Design review: a nanobody against ADP-ribose 1''-phosphate phosphatase

A loop glutamine, on which the nanobody's CDR1 and CDR3 converge, is the most distinctive residue of this site on the ADP-ribose 1''-phosphate phosphatase from Mucoromycota. All structures and binding outcomes here are computed, not measured.

Target sequence: MPFEFEEIQGDLFRDPEPTDSLAHCVSEDLSMNKGIATLFNRAFGQVSHLRSQRCGPGEVAYLTVPGTDPPRHIFYLITKQRYFHKPTRDNFASALRNLRRLCEELGVTSLAVPRIGSGMDRLPKEWVERQIMLAFDGWEGRMRMYYLE

Starting nanobody: QVQLVETGGGLVQPGGSLRLSCTASGFTFSDYYMNWVRQAPGKGLEWLSGIGPDLGYTSYADSVKGRFTISRDNAKNTLYLQMNSLQPDDTAVYFCARNGGTTGRDPFSAFDYWGQGTQVTVSS

Predicted complex (target, then binder):
Amino acid sequence: MPFEFEEIQGDLFRDPEPTDSLAHCVSEDLSMNKGIATLFNRAFGQVSHLRSQRCGPGEVAYLTVPGTDPPRHIFYLITKQRYFHKPTRDNFASALRNLRRLCEELGVTSLAVPRIGSGMDRLPKEWVERQIMLAFDGWEGRMRMYYLE
Amino acid sequence: QVQLVETGGGLVQPGGSLRLSCTASGFTFSDYYMNWVRQAPGKGLEWLSGIGPDLGYTSYADSVKGRFTISRDNAKNTLYLQMNSLQPDDTAVYFCARNGGTTGRDPFSAFDYWGQGTQVTVSS
Repeated sequence: MPFEFEEIQGDLFRDPEPTDSLAHCVSEDLSMNKGIATLFNRAFGQVSHLRSQRCGPGEVAYLTVPGTDPPRHIFYLITKQRYFHKPTRDNFASALRNLRRLCEELGVTSLAVPRIGSGMDRLPKEWVERQIMLAFDGWEGRMRMYYLE
Repeated sequence: QVQLVETGGGLVQPGGSLRLSCTASGFTFSDYYMNWVRQAPGKGLEWLSGIGPDLGYTSYADSVKGRFTISRDNAKNTLYLQMNSLQPDDTAVYFCARNGGTTGRDPFSAFDYWGQGTQVTVSS
């Protein structure tokens, strides 16, 4: 089965399947005080545990939320050092490769994400989509990118 | 030191209701995803429900969806489970569990602290 990618208009916190793992981009400082990261912090919390994983730019921290088989995971792609920085292209691409590796280790076959890398992070949409396709080439799973209007 | 203390268990007739409470101390309760788990006699652990720090994010096992409601009061450091339409196969010890870590594929190893449990018995 090839990697399936699609964009869906919807609410990332309501509309994904119960078994979908979630992923989003954050800074190493884990402040999560702007944008969609604020909602992830409100929904899942546990910043002290995320900090204890000691992930730097290009790496991925995560939490496990039980209730499904396989368990649902929430992935925090560390793409920049401070919340007011912009990610480098290298760090963003590295975080995606590490996300793919973790998905294989954890048995994740379905991801729901916001429009990562664009907007405030200002990475070009076409480039971000190419990096997703490169990192997840050959992955037997699906990614759904959710956006609001 | 981290403590979780369950109360509110007891004997109830089929179709009845109970409300369980779990009082937390020794940590910042409002930072943690919290869970209810049960163990029926002679059976393994069964995850029932979880709730994030903000009351808008909850999840339920299919076996209890529609009958059980998880909630929390962060000002009182207390987690709740409202159990309605109880049946004999809901008889179990009910545990409050804090989600404290990452796991591989084993969801129960994510729970770093557990309460002592409270017995719920559903019997006519």

Numbering is sequential along each chain and follows no antibody scheme. That glutamine, target Q46, initially meets binder D31, Y32, Y33 and N99. CDR2 covers target R42, A43 and F44, while framework W47 rests against target P66 and G67. CDR3 runs from target H49 across the strand bearing Y62 and T64 to the helix ending at L106.

1. The variant with A to S at position 110 and F to L at position 111, both in CDR3, is predicted to be an improved binder. The alanine has no steady contact, whereas serine sits against target T64 and hydrogen-bonds to its backbone. Leucine keeps the phenylalanine's contact with target P66. A small hydroxyl plausibly suits the exposed strand backbone, though either replacement could be responsible. This becomes the current lead.

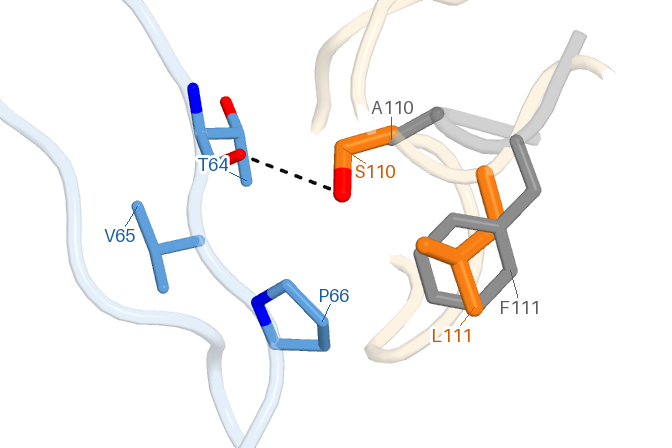
A to S at position 110 and F to L at position 111 beside target T64, V65 and P66, with old side chains gray, new ones orange and target residues blue. Each close-up shows one of several predicted models, with close polar atoms joined by dashes; the text counts only contacts that most of the models share.

2. Applied to the current lead, P to G at position 107 in CDR3 is predicted to be neutral for binding. Proline only grazes target P66, T68, D69 and P71, and glycine similarly brushes T64, P66 and P71, so the ring appears dispensable. Binder N99 loses its hydrogen bonding to target Q46 without evident cost. The lead keeps proline.

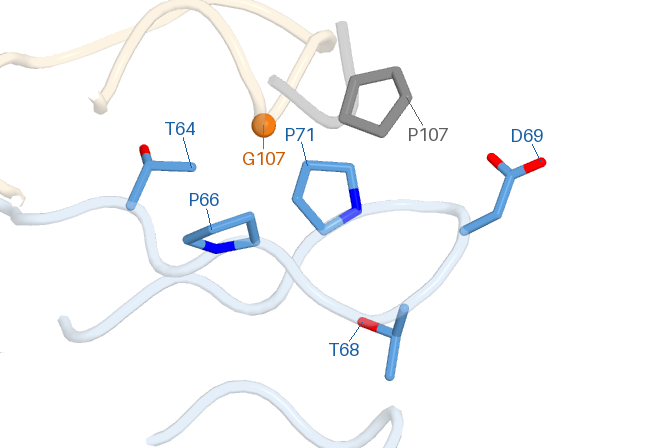
P to G at position 107, with target P66, T68, D69 and P71.

3. R to S at position 105 with P to I at position 107, versus the current lead: far weaker in prediction. Binder R105, in CDR3, hydrogen-bonds to the backbone of target E104 and E105 and lies against L106. The variant cannot be placed reliably, so contacts cannot distinguish the cost of shortening one side chain from that of branching the other.

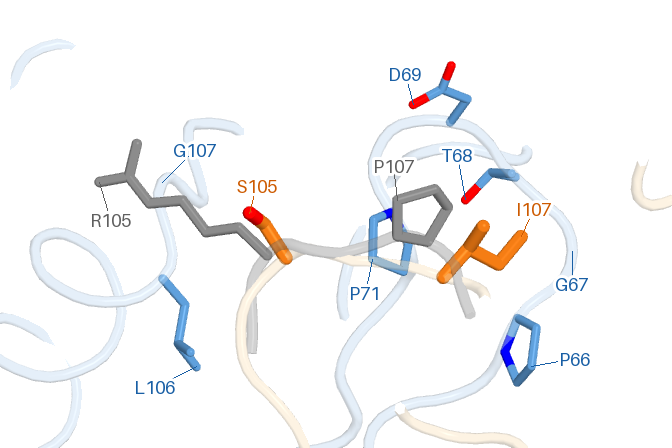
R to S at position 105 and P to I at position 107, with target P66, D69 and L106.

4. Introduce D to W at position 54 and L to N at position 111, and predicted binding declines steeply. In the lead, CDR2's D54 forms a salt bridge and backbone hydrogen bond with target R42, while binder L111 touches target P66. No dependable pose emerges for the variant. Losing the charge pair or the nonpolar contact could each matter.

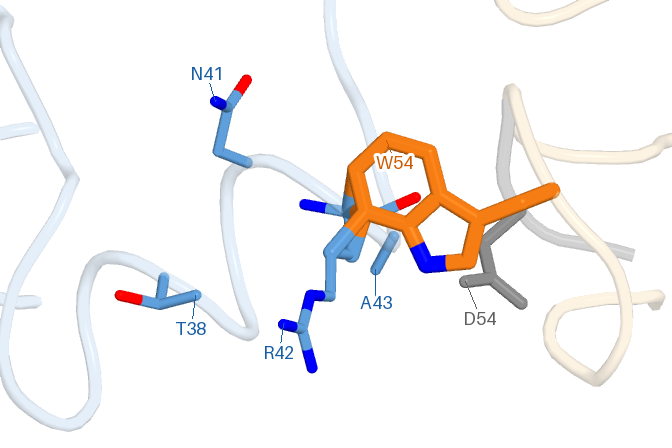
D to W at position 54, with target N41, R42 and A43.

5. For R to E at position 105 with P to H at position 107, the computed verdict is a severely impaired binder. Glutamate gives up the arginine's hold on target E104, E105 and L106 and merely skims P71. Histidine adds a hydrogen bond to the backbone of target T68. Repulsion from the acidic helix end is plausible, but the histidine may also contribute.

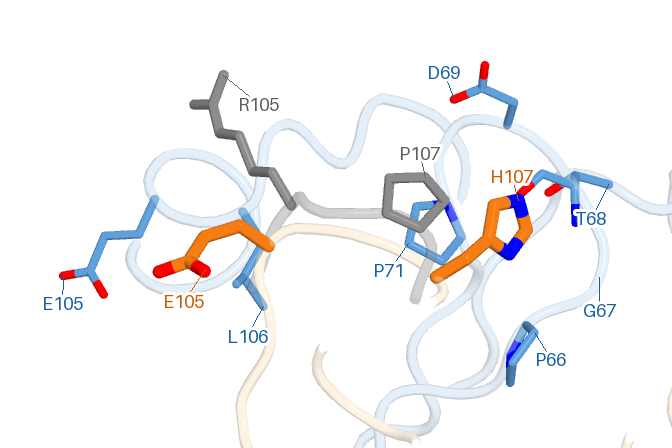
R to E at position 105 and P to H at position 107, with target T68, P71 and E105.

6. Y to I at position 33, in CDR1, is predicted to benefit binding. Tyrosine contacts target F44 and V65. Isoleucine keeps F44, lets go of V65 and recovers a backbone hydrogen bond to target Q46 seen in the starting design. A more compact hydrophobe may let the main chain settle against the glutamine. This variant becomes the current lead.

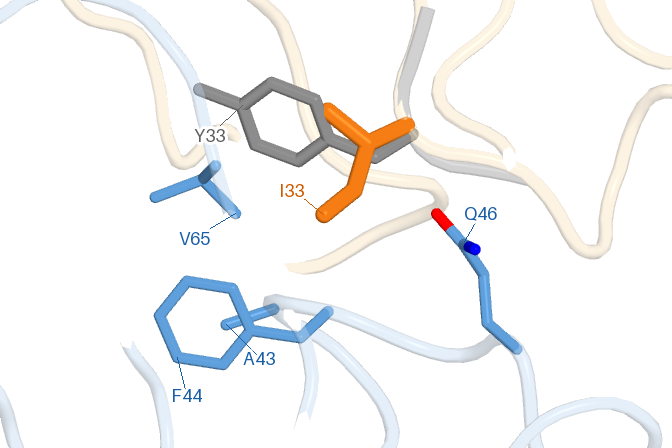
Y to I at position 33, with target F44, Q46 and V65.

7. Against the current lead, Y to F at position 57 with T to G at position 103 is modelled as stronger. In CDR2, tyrosine touches target A43 and F44 and hydrogen-bonds to R72, whereas phenylalanine lies against R42 and A43. In CDR3, threonine's packing with target Y62 gives way to a hydrogen bond from the glycine backbone to target T64. Binder G101 now pairs with the T64 backbone, and binder T102 shifts its bonding to target H49. Glycine may help the loop fit the strand, but neither replacement is tested alone. Both are carried forward.

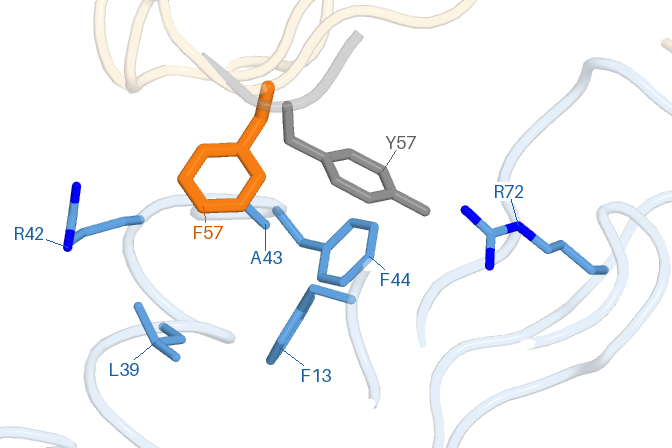
Y to F at position 57, with target R42, A43, F44 and R72.

8. Introduce L to R at position 111 and the result is a large decline in predicted binding. Arginine still lies against target P66, as leucine does, so lost contacts do not explain it. A likely cost is placing a charge against the nonpolar proline ring.

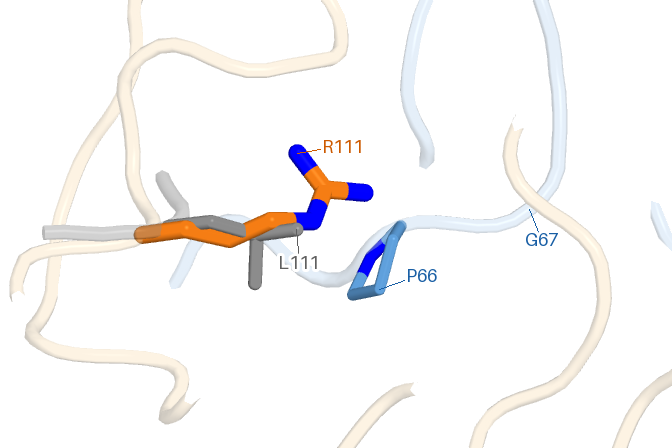
L to R at position 111, with target P66 and G67.

9. The variant with D to L at position 31 and S to Y at position 110 is predicted to be a greatly impaired binder. In CDR1, position 31 keeps its backbone bond to target Q46. Tyrosine spreads over target T64, P66 and P71 but lacks serine's bond to the T64 backbone, and binder T102 loses its bond to target H49. Crowding under CDR3 and removal of the aspartate are both possible causes.

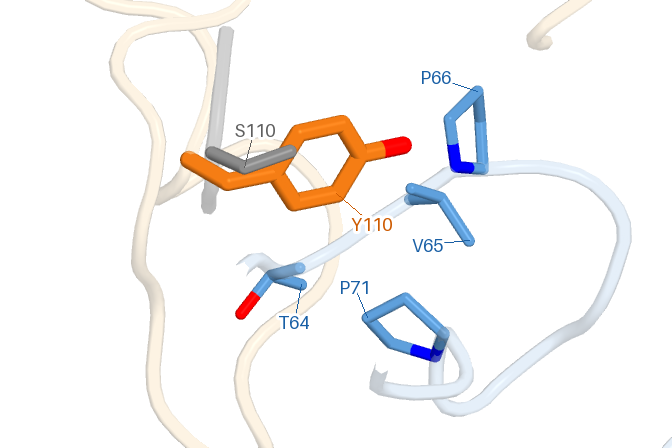
S to Y at position 110, with target T64, P66 and P71.

10. Applied together in CDR3, G to P at position 101 and P to L at position 107 are predicted to be detrimental to binding. The new proline retains backbone bonding with target T64 and touches H49, while binder T102 loses its hold on that histidine. At 107, contact moves from target D69 to P66. Either replacement may distort the loop.

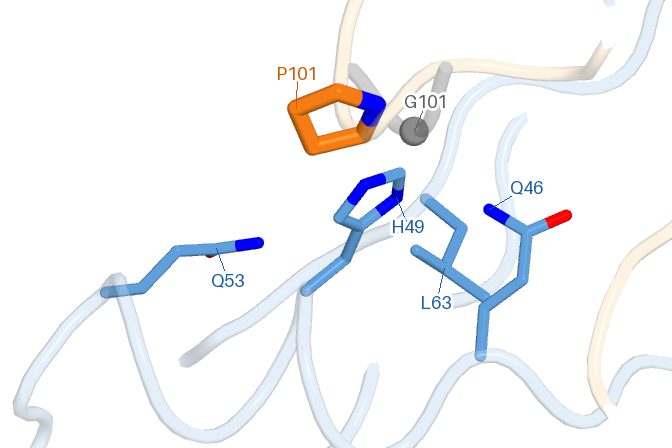
G to P at position 101, with target Q46, H49, Q53 and L63.

11. R to K at position 105 with P to Y at position 107, versus the current lead: weaker, as modelled. Lysine keeps contact with target L106 but not the bonds to the E104 and E105 backbone. Tyrosine touches target T68 as well as the proline's partner, D69. Binder T102 again loses its bond to target H49, suggesting a disturbance along CDR3.

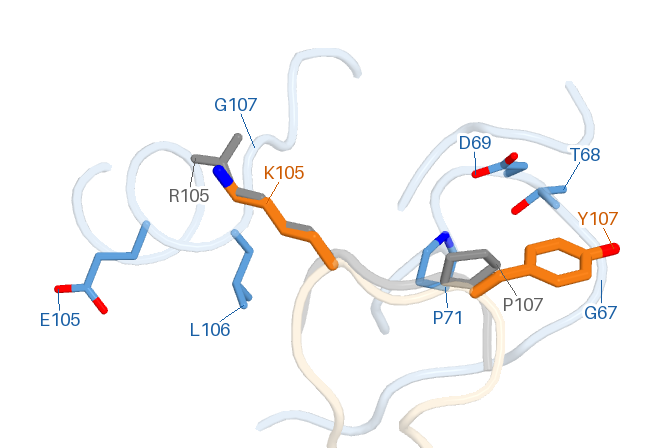
R to K at position 105 and P to Y at position 107, with target T68, D69 and L106.

12. Introduce R to V at position 105 and D to V at position 106, and predicted binding hardly shifts. Binder V105 rests on target L106 without the arginine's hydrogen bonds, and position 106 only brushes target P71 either way. Those bonds therefore look optional, which casts suspicion on the larger residues at 107 in the earlier pairs. The lead is unchanged.

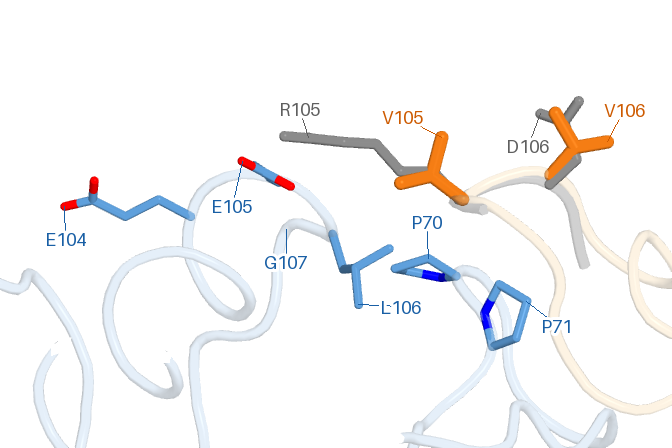
R to V at position 105 and D to V at position 106, with target P71 and L106.

13. For G to M at position 100, in CDR3, the predicted verdict is an impaired binder. Glycine lightly touches target Q46 and H49. Methionine packs against H49, and binder N99 loses a hydrogen bond to Q46. That loss is tolerated in variant 2, so the cost may instead lie in fitting a side chain into this turn.

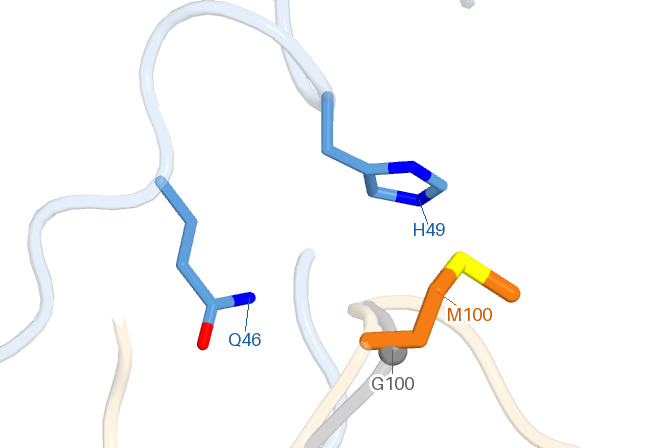
G to M at position 100, with target Q46 and H49.

14. Applied alone, S to Y at position 110 is predicted to harm binding. The ring covers target T64, V65, P66 and P71, but serine's bond to the T64 backbone disappears and binder L111 loses contact with P66. Broader packing apparently cannot replace a small polar fit. The decline is milder than in variant 9, suggesting that leucine at 31 adds to the cost there.

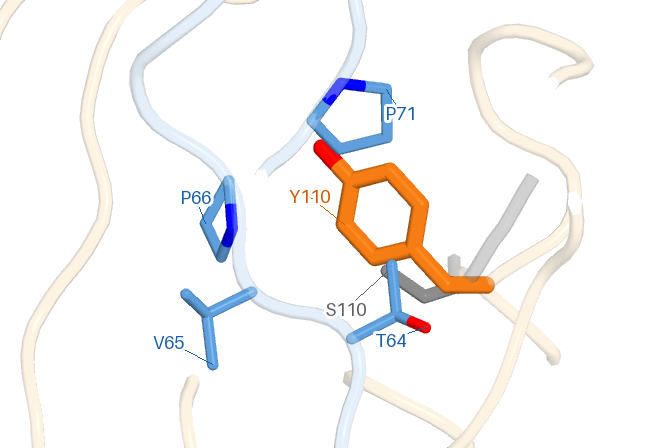
S to Y at position 110, with target T64, V65, P66 and P71.

15. D to Y at position 106, versus the current lead: equivalent in predicted binding. Both residues scarcely reach target P71, consistent with a CDR3 side chain that points away from the interface. The lead keeps aspartate.

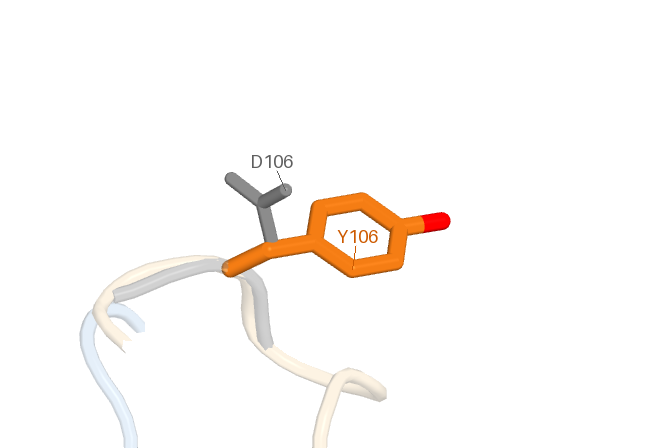
D to Y at position 106, with no target residue near enough to draw.

16. Introduce R to Y at position 105 and expected binding stays about the same. Tyrosine preserves contact with target L106 and the bond to the E105 backbone, dropping that to E104. As with valine, a positive charge seems unnecessary. The replacement is not carried forward.

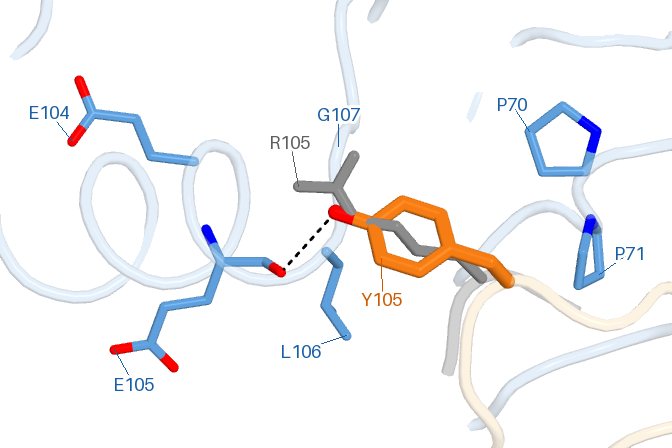
R to Y at position 105, with target E104, E105 and L106.

17. The variant with D to K at position 31 and F to D at position 57 is computed to be an impaired binder. Lysine keeps the backbone bond to target Q46, but aspartate abandons the ring's packing against target R42 and only grazes A43. Binder I33, D54 and S110 also lose hydrogen bonds. Removing the ring may loosen the interface, though the charge reversal at 31 could contribute.

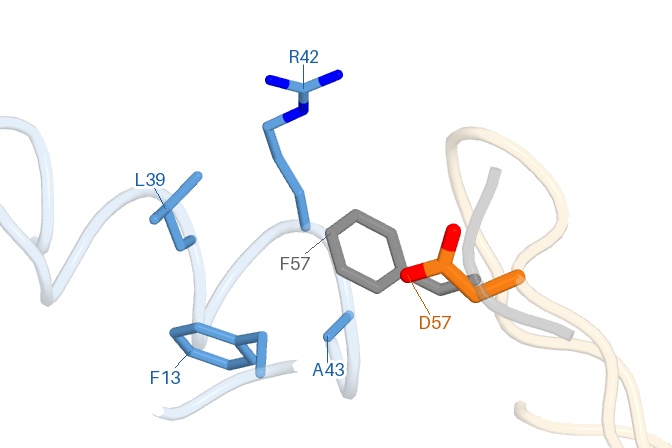
F to D at position 57, with target L39, R42 and A43.

The best design overall is variant 7, predicted to bind far better than the start, with a confidently modelled interface. It carries I33, F57, G103, S110 and L111.

Final nanobody: QVQLVETGGGLVQPGGSLRLSCTASGFTFSDYIMNWVRQAPGKGLEWLSGIGPDLGFTSYADSVKGRFTISRDNAKNTLYLQMNSLQPDDTAVYFCARNGGTGGRDPFSSLDYWGQGTQVTVSS

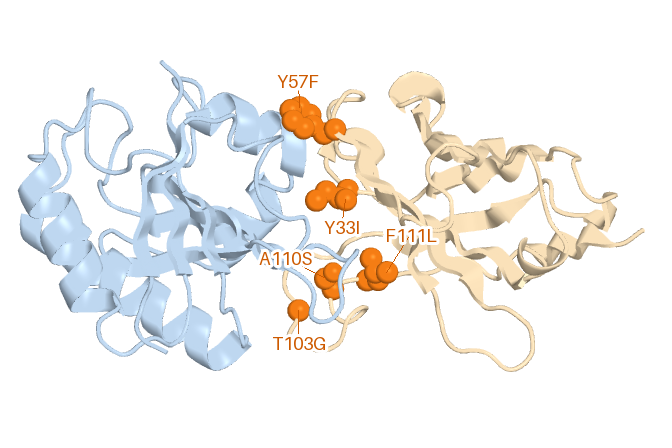
The final complex, with the target pale blue, the binder pale orange and side chains that differ from the start as orange spheres.

The predictions favor a binder that brings its main chain close to target Q46, H49 and T64. In CDR3, that means N99 and T102 among glycines at 100, 101 and 103, with a small hydrogen-bonding serine at 110. Nonpolar side chains flank this polar center: isoleucine at 33 against target F44, phenylalanine at 57 against target R42 and A43, and leucine at 111, with W47, against target P66. Binder D54 supplies the charge partner for target R42. The gains involving F57, G103, S110 and L111 come from paired replacements, so their individual shares are uncertain.

Binder position 105 accepts arginine, valine or tyrosine against target L106, and binder position 106 is permissive. The predictions disfavor arginine at 111 and bulk at 100 or 110, even when it adds contact. On the less certain evidence of paired replacements, they also favor keeping aspartate at 31 and 54 and proline or glycine at 107, and avoiding acidic residues at 57 and 105.